Biochemist: A valine on one of the target's helices sits among several of the binder's side chains. The target is an MPN domain-containing protein from Sphingomonadales, and the design is a 93-residue helical minibinder.

The target sequence is: MQVMLSSALHAQMLALAEVAHPHECCGLLFGDDGAIRRMQPVANVSDTPDRAFEIDPAALIAAERAMRQGGERLIGHYHSHPNGRAEPSPCDAASAAADGRLWLVIAGRAITGWRAQSAGALLGRFDPVDLVLAD

The starting binder is: SDKYDNYMKKIYKLMKKAAALGPDSSQSKQLMQILGNGEDVVNRLMEKKKKGEENKEEDEEAEEKVELVIKVIETLLPQYKKLYEKEKALENQ

The predicted pose of the binder on its target:
């Protein structure tokens, strides 16, 4: 259960989270089952962005349309936790569909990866993913 | 100092560009919040210098944070501009 991402994407995620503090940042991830190939930052439209995130639904709809038209596969999303916890929260678990998509959590200098599953090890929803830096 | 004045000039120029994405848009609001974080750091550096409270290591860390804010905004602006233009085109269909 390895998923690759470039050191450039890894560094970009850390930078976005740092400059957004104390707000959560978020964005979409594109690639395949084994690799994150591109990220698309999106605005966090949550009413409480210091402790929650909400991806703009227009961005999600646009990504789904582009995928159906032969574009990049939407494989998941990332968001940051300004409180420093590098795991999905109980709120994340309650909101997550068991769809096998990636959830990357950014906290401090850490990025952790998770797949949303129907019987995941964490909170009954998330299985850990081994994120591997590859240039 | 000239360095801190140059940071502020660049931040204000970027704020004008962010506002051009529709100042009430979620994209503009996010960019303005990040730029505000950078502005706050530069203001603290200017105030420390005015009070004679400079600290080389702390000031260098703060300067790196300001430069990171500017770099991140310069990366985000063209991406958010494309999204904004797409949304406007869809509204007119």
């Amino acid at each position: 259960m390895q998923v690759m991402l470039s050191s450039a994407l890894h560094a970009q995620m850390l930078a976005l989270a740092e400059v957004a503090h104390p707000h959560e940042c978020c964005g979409l991830l594109f690639g395949d089952d084994g690799a994150i190939r591109r990220m698309q930052p999106v605005a966090n439209v949550s009413d409480t962005p210091d402790r929650a995130f909400e991806i703009d639904p227009a961005a999600l709809i646009a990504a789904e349309r582009a995928m159906r038209q032969g574009g990049e596969r939407l494989i998941g999303h990332y968001h940051s936790h300004p409180n420093g916890r590098a795991e999905p929260s109980p709120c994340d678990a309650a909101s997550a569909a068991a769809d096998g998509r990636l959830w990357l959590v950014i906290a401090g200098r850490a990025i952790t990866g998770w797949r949303a599953q129907s019987a995941g090890a964490l909170l009954g929803r998330f299985d850990p993913v081994d994120l591997v830096l590859a240039d | 100092s000239d360095k801190y004045d140059n940071y502020m000039k660049k931040i204000y120029k970027l704020m004008k560009k962010a506002a051009a994405l529709g100042p009430d848009s979620s994209q503009s609001k996010q960019l303005m919040q990040i730029l505000g974080n950078g502005e706050d750091v530069v203001n603290r550096l200017m105030e420390k210098k005015k009070k004679g409270e400079e600290n080389k290591e702390e000031d260098e860390e703060a300067e790196e944070k300001v430069e990171l804010v500017i770099k991140v905004i310069e990366t985000l602006l063209p991406q958010y501009k494309k999204l904004y233009e797409k949304e406007k085109a869809l509204e007119n269909q």

Structural biologist: That is target Val19. The site also takes in the neighbouring loop with His21 and His23, and a stretch from Gln40 to Val45. Every structure and binding change here is a computational prediction, not an observation.

Biochemist: The first trial is Val69→Ile/Tyr80→Leu, on binder helix 3. Val69 rests on target Val19, and Tyr80 on target Pro41 and Val42. Can I order it without worrying about losing binding?

Structural biologist: No, predicted binding drops. Ile69 still meets target Val19, but Leu80 only grazes Pro41. The binder shifts, and its Gln33 and Asn37 each lose a hydrogen bond to the target backbone. Losing the aromatic ring may be responsible, though neither mutation is tested alone.

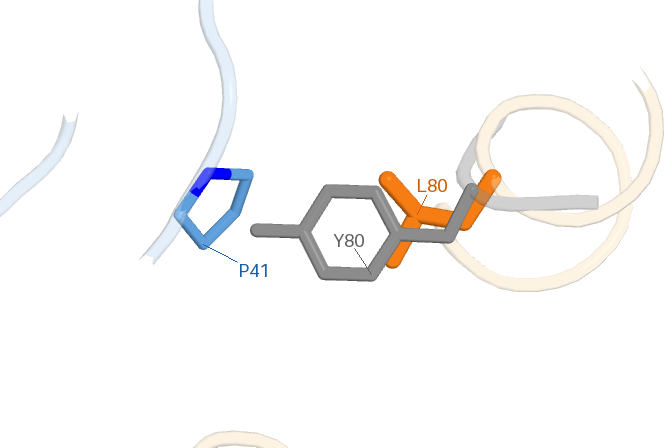
Tyr80→Leu near target Pro41, with the old binder laid onto the new pose, the old side chain gray, the new one orange and the target blue. In every panel, a dashed line is a polar contact in that particular model; the discussion ignores those that don't recur across predictions.

Biochemist: The starting design remains the current lead, then. On helix 2, Gln27 brushes target Ala43 and Asp56, while Asn37 hydrogen-bonds to the backbone of target Val19 and His21. Can Gln27→Asn/Asn37→Trp out-bind it?

Structural biologist: No, it is predicted to fall far short, with no reliable bound arrangement. A bulky indole probably cannot reproduce the small amide's hydrogen bonds, but either mutation could contribute.

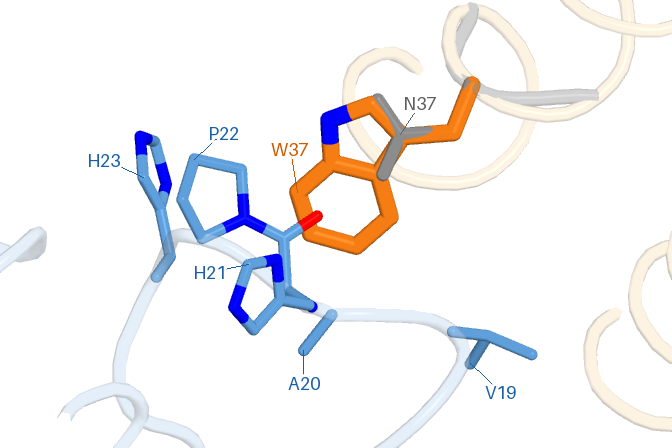
Asn37→Trp overlaid on the earlier pose, beside target Val19 through His23.

Biochemist: Binder Leu68 lies against target Ala15, Glu18 and Val19. Is Leu68→Val better, worse or the same?

Structural biologist: Much worse in the prediction, and the binder finds no convincing position. Valine is shorter and less favorable in a helix, so it may fail to reach across to the target.

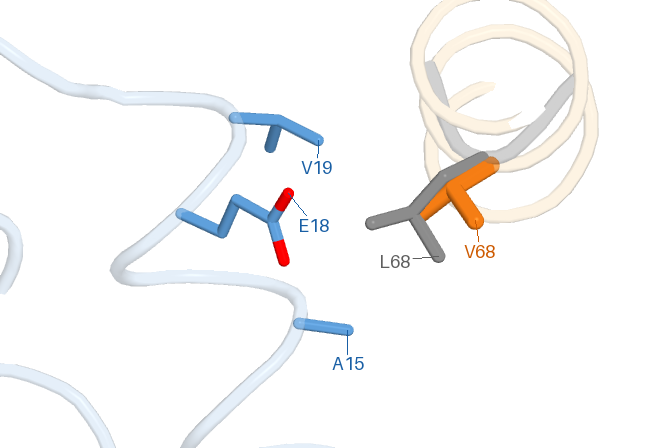
Leu68→Val overlaid on the earlier pose, with target Ala15, Glu18 and Val19.

Biochemist: Lys65→Tyr/Leu68→Met replaces that same leucine, plus a lysine that just reaches target Glu18. What's the modelled effect?

Structural biologist: Negative, strongly so. There is no trustworthy complex to inspect. Flexible methionine may pack less firmly, or tyrosine may crowd the target helix; this trial cannot separate them.

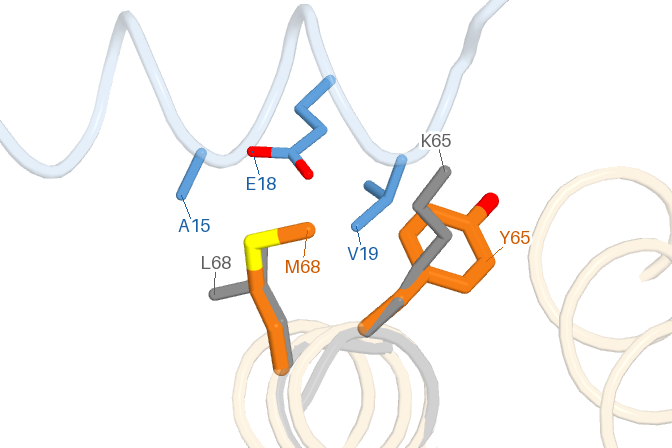
Lys65→Tyr/Leu68→Met overlaid on the earlier pose, with target Ala15, Glu18 and Val19.

Biochemist: Further along helix 3, Leu83 leans on target Gln40. What is the expected affinity change for Leu83→Arg?

Structural biologist: A large decrease, with the docking left uncertain. A long, charged side chain may be a poor substitute for compact nonpolar packing.

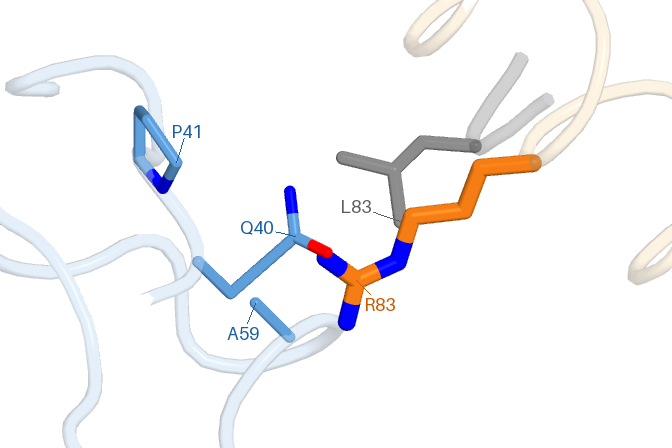
Leu83→Arg overlaid on the earlier pose, with target Gln40, Pro41 and Ala59.

Biochemist: Asn37→His changes only the amide that bonds to the backbone of target Val19 and His21. Is it going to bind worse?

Structural biologist: Yes, far worse by prediction, with no dependable pose. Histidine can form hydrogen bonds, but its ring places the polar atoms differently. Together with the tryptophan variant, this suggests that the target backbone suits asparagine's size and geometry.

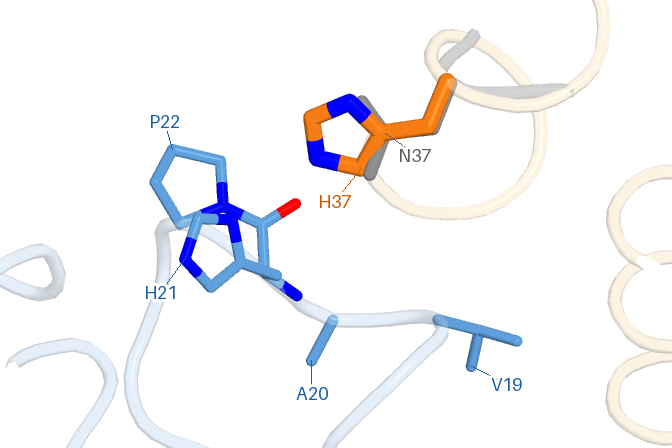
Asn37→His overlaid on the earlier pose, beside target Val19 through Pro22.

Biochemist: Back to the leucine on target Gln40. Can I order Leu83→Asn and expect to keep binding?

Structural biologist: No, computed binding falls sharply, and no clear complex emerges. Asparagine is close to leucine in size but polar and a poorer helix former, so similar size is apparently insufficient.

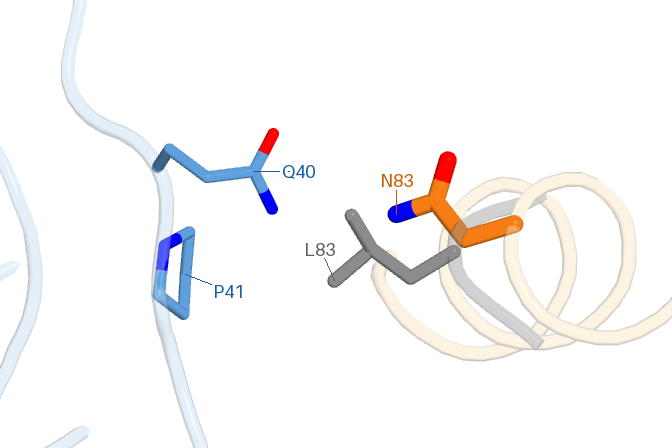
Leu83→Asn overlaid on the earlier pose, with target Gln40 and Pro41.

Biochemist: Leu76→Ala/Leu83→Met changes that position along with Leu76, which contacts target Leu16 and Pro41. Can it out-bind the current lead?

Structural biologist: No, it falls well short in the model and cannot be placed reliably. Alanine probably leaves a gap in the nonpolar packing, although methionine could also be at fault.

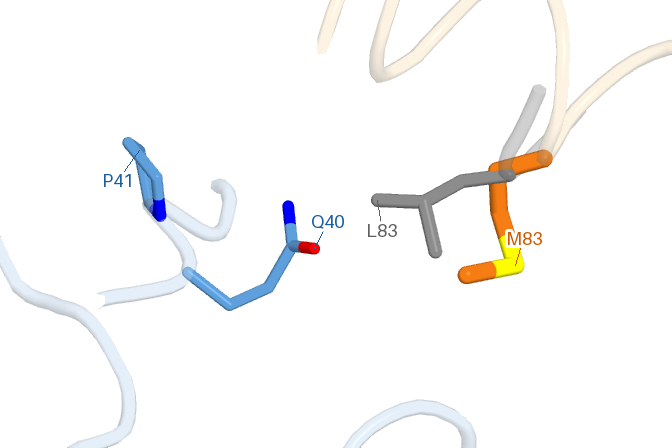
Leu83→Met overlaid on the earlier pose, with target Gln40 and Pro41.

Biochemist: Lys17, on binder helix 1, has no lasting contact with the target. Is Lys17→Gln better, worse or the same?

Structural biologist: About the same, as predicted binding goes. Glutamine makes no steady contact either, which probably explains it. The mutation is not kept.

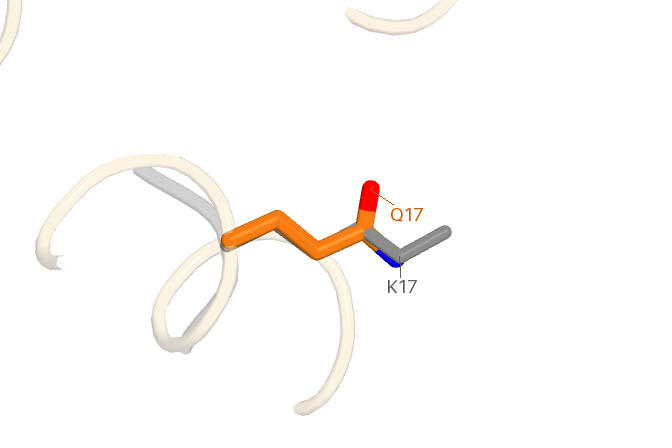
Lys17→Gln, with no target residue close enough to draw.

Biochemist: Leu83→Phe puts a ring in place of the leucine against target Gln40. What's the predicted effect?

Structural biologist: Strongly negative, without a credible docking. Being hydrophobic is evidently not enough either. Charged, polar and aromatic replacements all fare badly, suggesting that both leucine's shape and its nonpolar character matter.

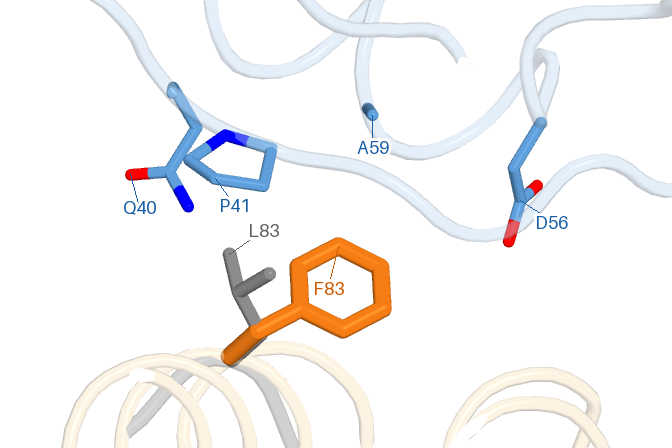
Leu83→Phe overlaid on the earlier pose, with target Gln40, Pro41, Asp56 and Ala59.

Biochemist: Binder Ser26 lightly touches target Ala43 and Val45. What affinity change is expected for Ser26→Arg?

Structural biologist: A steep decrease, and the binder's placement becomes doubtful. Serine may lie too close to that target loop to leave room for arginine.

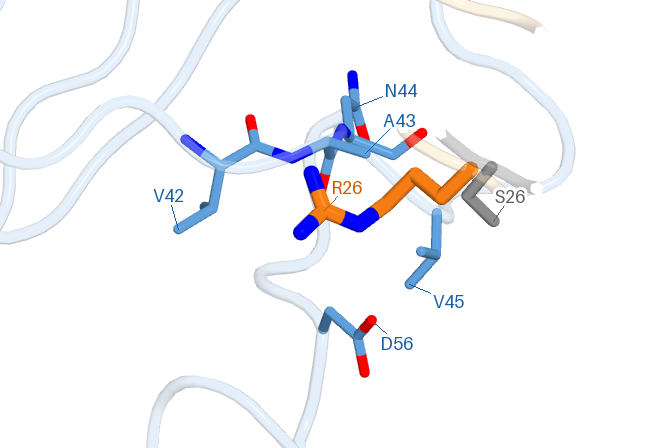
Ser26→Arg overlaid on the earlier pose, with target Val42 through Val45 and Asp56.

Biochemist: Leu68→Phe/Glu87→Gln replaces the leucine on target Ala15, Glu18 and Val19, and a glutamate near the similarly charged target Asp56. Will it bind worse?

Structural biologist: No, it is predicted to bind about equally, and is not carried forward. The binder shifts, with Phe68 on target Gln12, Ala15 and Leu16, and Gln87 making no steady contact. Binder Gln30 gains a hydrogen bond to the target backbone, while Gln33 and Asn37 each lose one. Those changes and the relieved repulsion may cancel out.

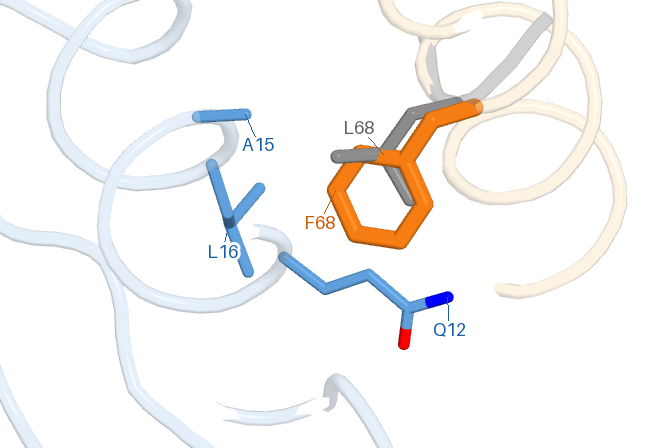
Leu68→Phe with target Gln12, Ala15 and Leu16, the old binder laid onto the new pose.

Biochemist: Binder Gln33 hydrogen-bonds to the backbone of target Ala20 and to target His23, which it also rests against. Can I order Gln33→Leu without risking binding?

Structural biologist: No, binding is expected to drop. Leu33 still touches target His23, but its side chain cannot hydrogen-bond, and binder Asn37 loses its bond to target His21. Packing alone seems a poor replacement for polar contacts at this loop.

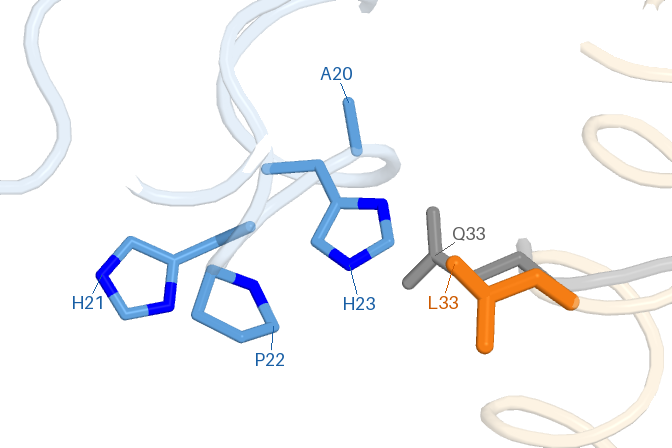
Gln33→Leu beside target Ala20 through His23.

Biochemist: Gln27→Lys/Gln79→Leu changes two glancing contacts: Gln27 with target Ala43 and Asp56, and Gln79 with target Gln12, Gln40 and Pro41. Can it beat the current lead?

Structural biologist: No, its computed binding is far weaker, with no well-defined complex. Such slight contacts don't explain so large a loss.

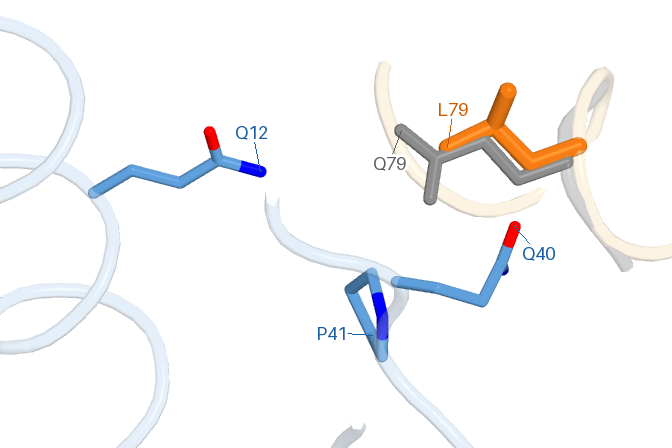
Gln79→Leu overlaid on the earlier pose, with target Gln12, Gln40 and Pro41.

Biochemist: In Asn6→Lys/Glu64→Arg, neither original residue has a steady target contact. Is it better, worse or the same?

Structural biologist: Better, by prediction, and it becomes the current lead. Arg64 forms a salt bridge with target Glu18, although binder Glu61 also comes near that negative charge. Lys6 stays out of steady contact. The salt bridge is a plausible reason, but the two mutations are only tested together.

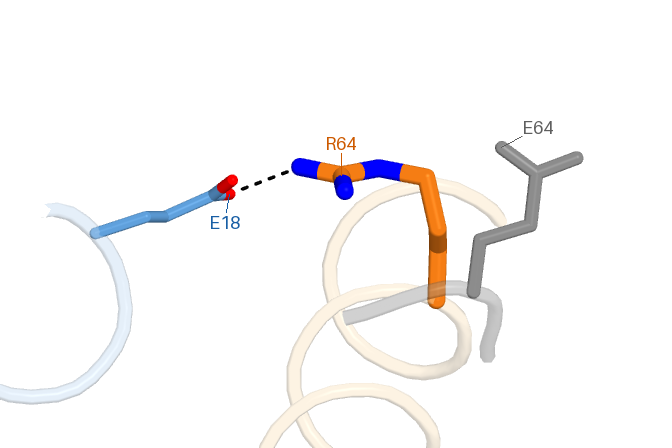
Glu64→Arg beside target Glu18.

Biochemist: In that design, binder Gln30 hydrogen-bonds to the backbone of target Val42 and touches Ala43. What's the modelled effect of adding Gln30→Val?

Structural biologist: Positive, and strongly, so it is kept. Val30 nestles against target Pro41, Val42 and Ala43. The binder shifts: Ser26 meets target Ala59, while Lys29 touches target Ala43 and forms a salt bridge with Asp56. In exchange, binder Gln33 loses its hydrogen bond to target His23, and binder Ile34 and Val72 leave Val19. A compact hydrophobic side chain probably suits this nonpolar patch better than an amide, and the repositioning may add to the gain.

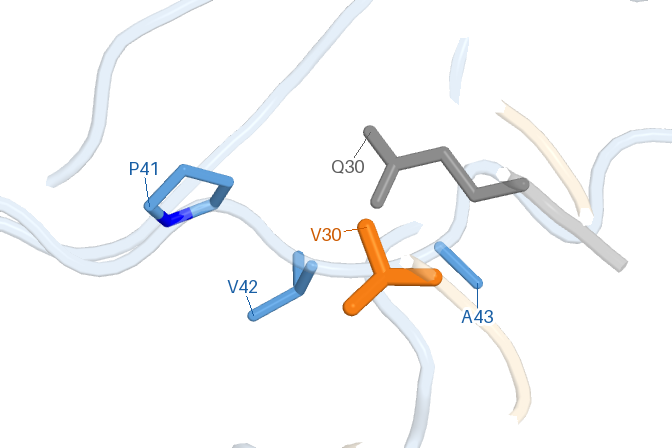
Gln30→Val beside target Pro41, Val42 and Ala43.

Biochemist: Which design is best overall?

Structural biologist: Asn6→Lys/Gln30→Val/Glu64→Arg, predicted to bind far better than the start, with a confidently modelled interface. The Arg64 salt bridge is not among its final contacts, however, so that pairing may not survive the shift.

Its sequence is: SDKYDKYMKKIYKLMKKAAALGPDSSQSKVLMQILGNGEDVVNRLMEKKKKGEENKEEDEEAERKVELVIKVIETLLPQYKKLYEKEKALENQ

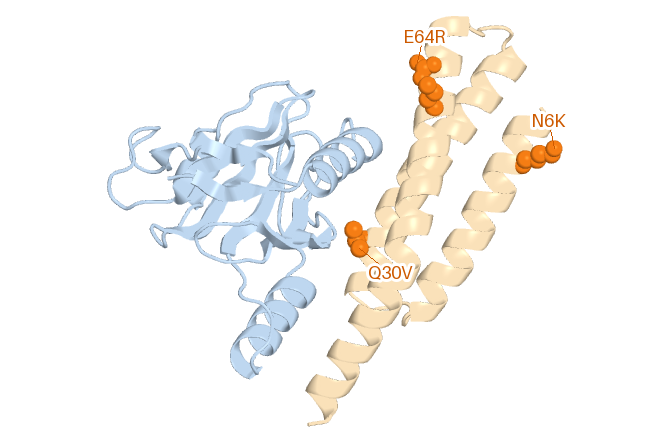
The final complex, with the target pale blue, the binder pale orange and side chains that differ from the start as orange spheres.

Biochemist: So what does this target want from a binder?

Structural biologist: The predictions favor closely fitted nonpolar side chains on two patches. Binder Val30, Leu76 and Leu83 cover target Gln40 through Ala43, with Tyr80 hydrogen-bonding to the Pro41 backbone. Binder Leu68 and Val69 cover target Val19.

Around those patches they favor amides that reach the target backbone: binder Asn37 to Val19, and binder Gln33, in the final pose, to Asn44. Positive charge near the target's acidic residues may help, as with binder Lys29 at Asp56 and, less certainly, Arg64 at Glu18.

They disfavor rings at binder position 37, arginine at 26, leucine at 33, valine at 68 and every replacement tried at 83. Shrinking Leu76 or Tyr80 also looks risky, though that evidence comes only from paired mutations.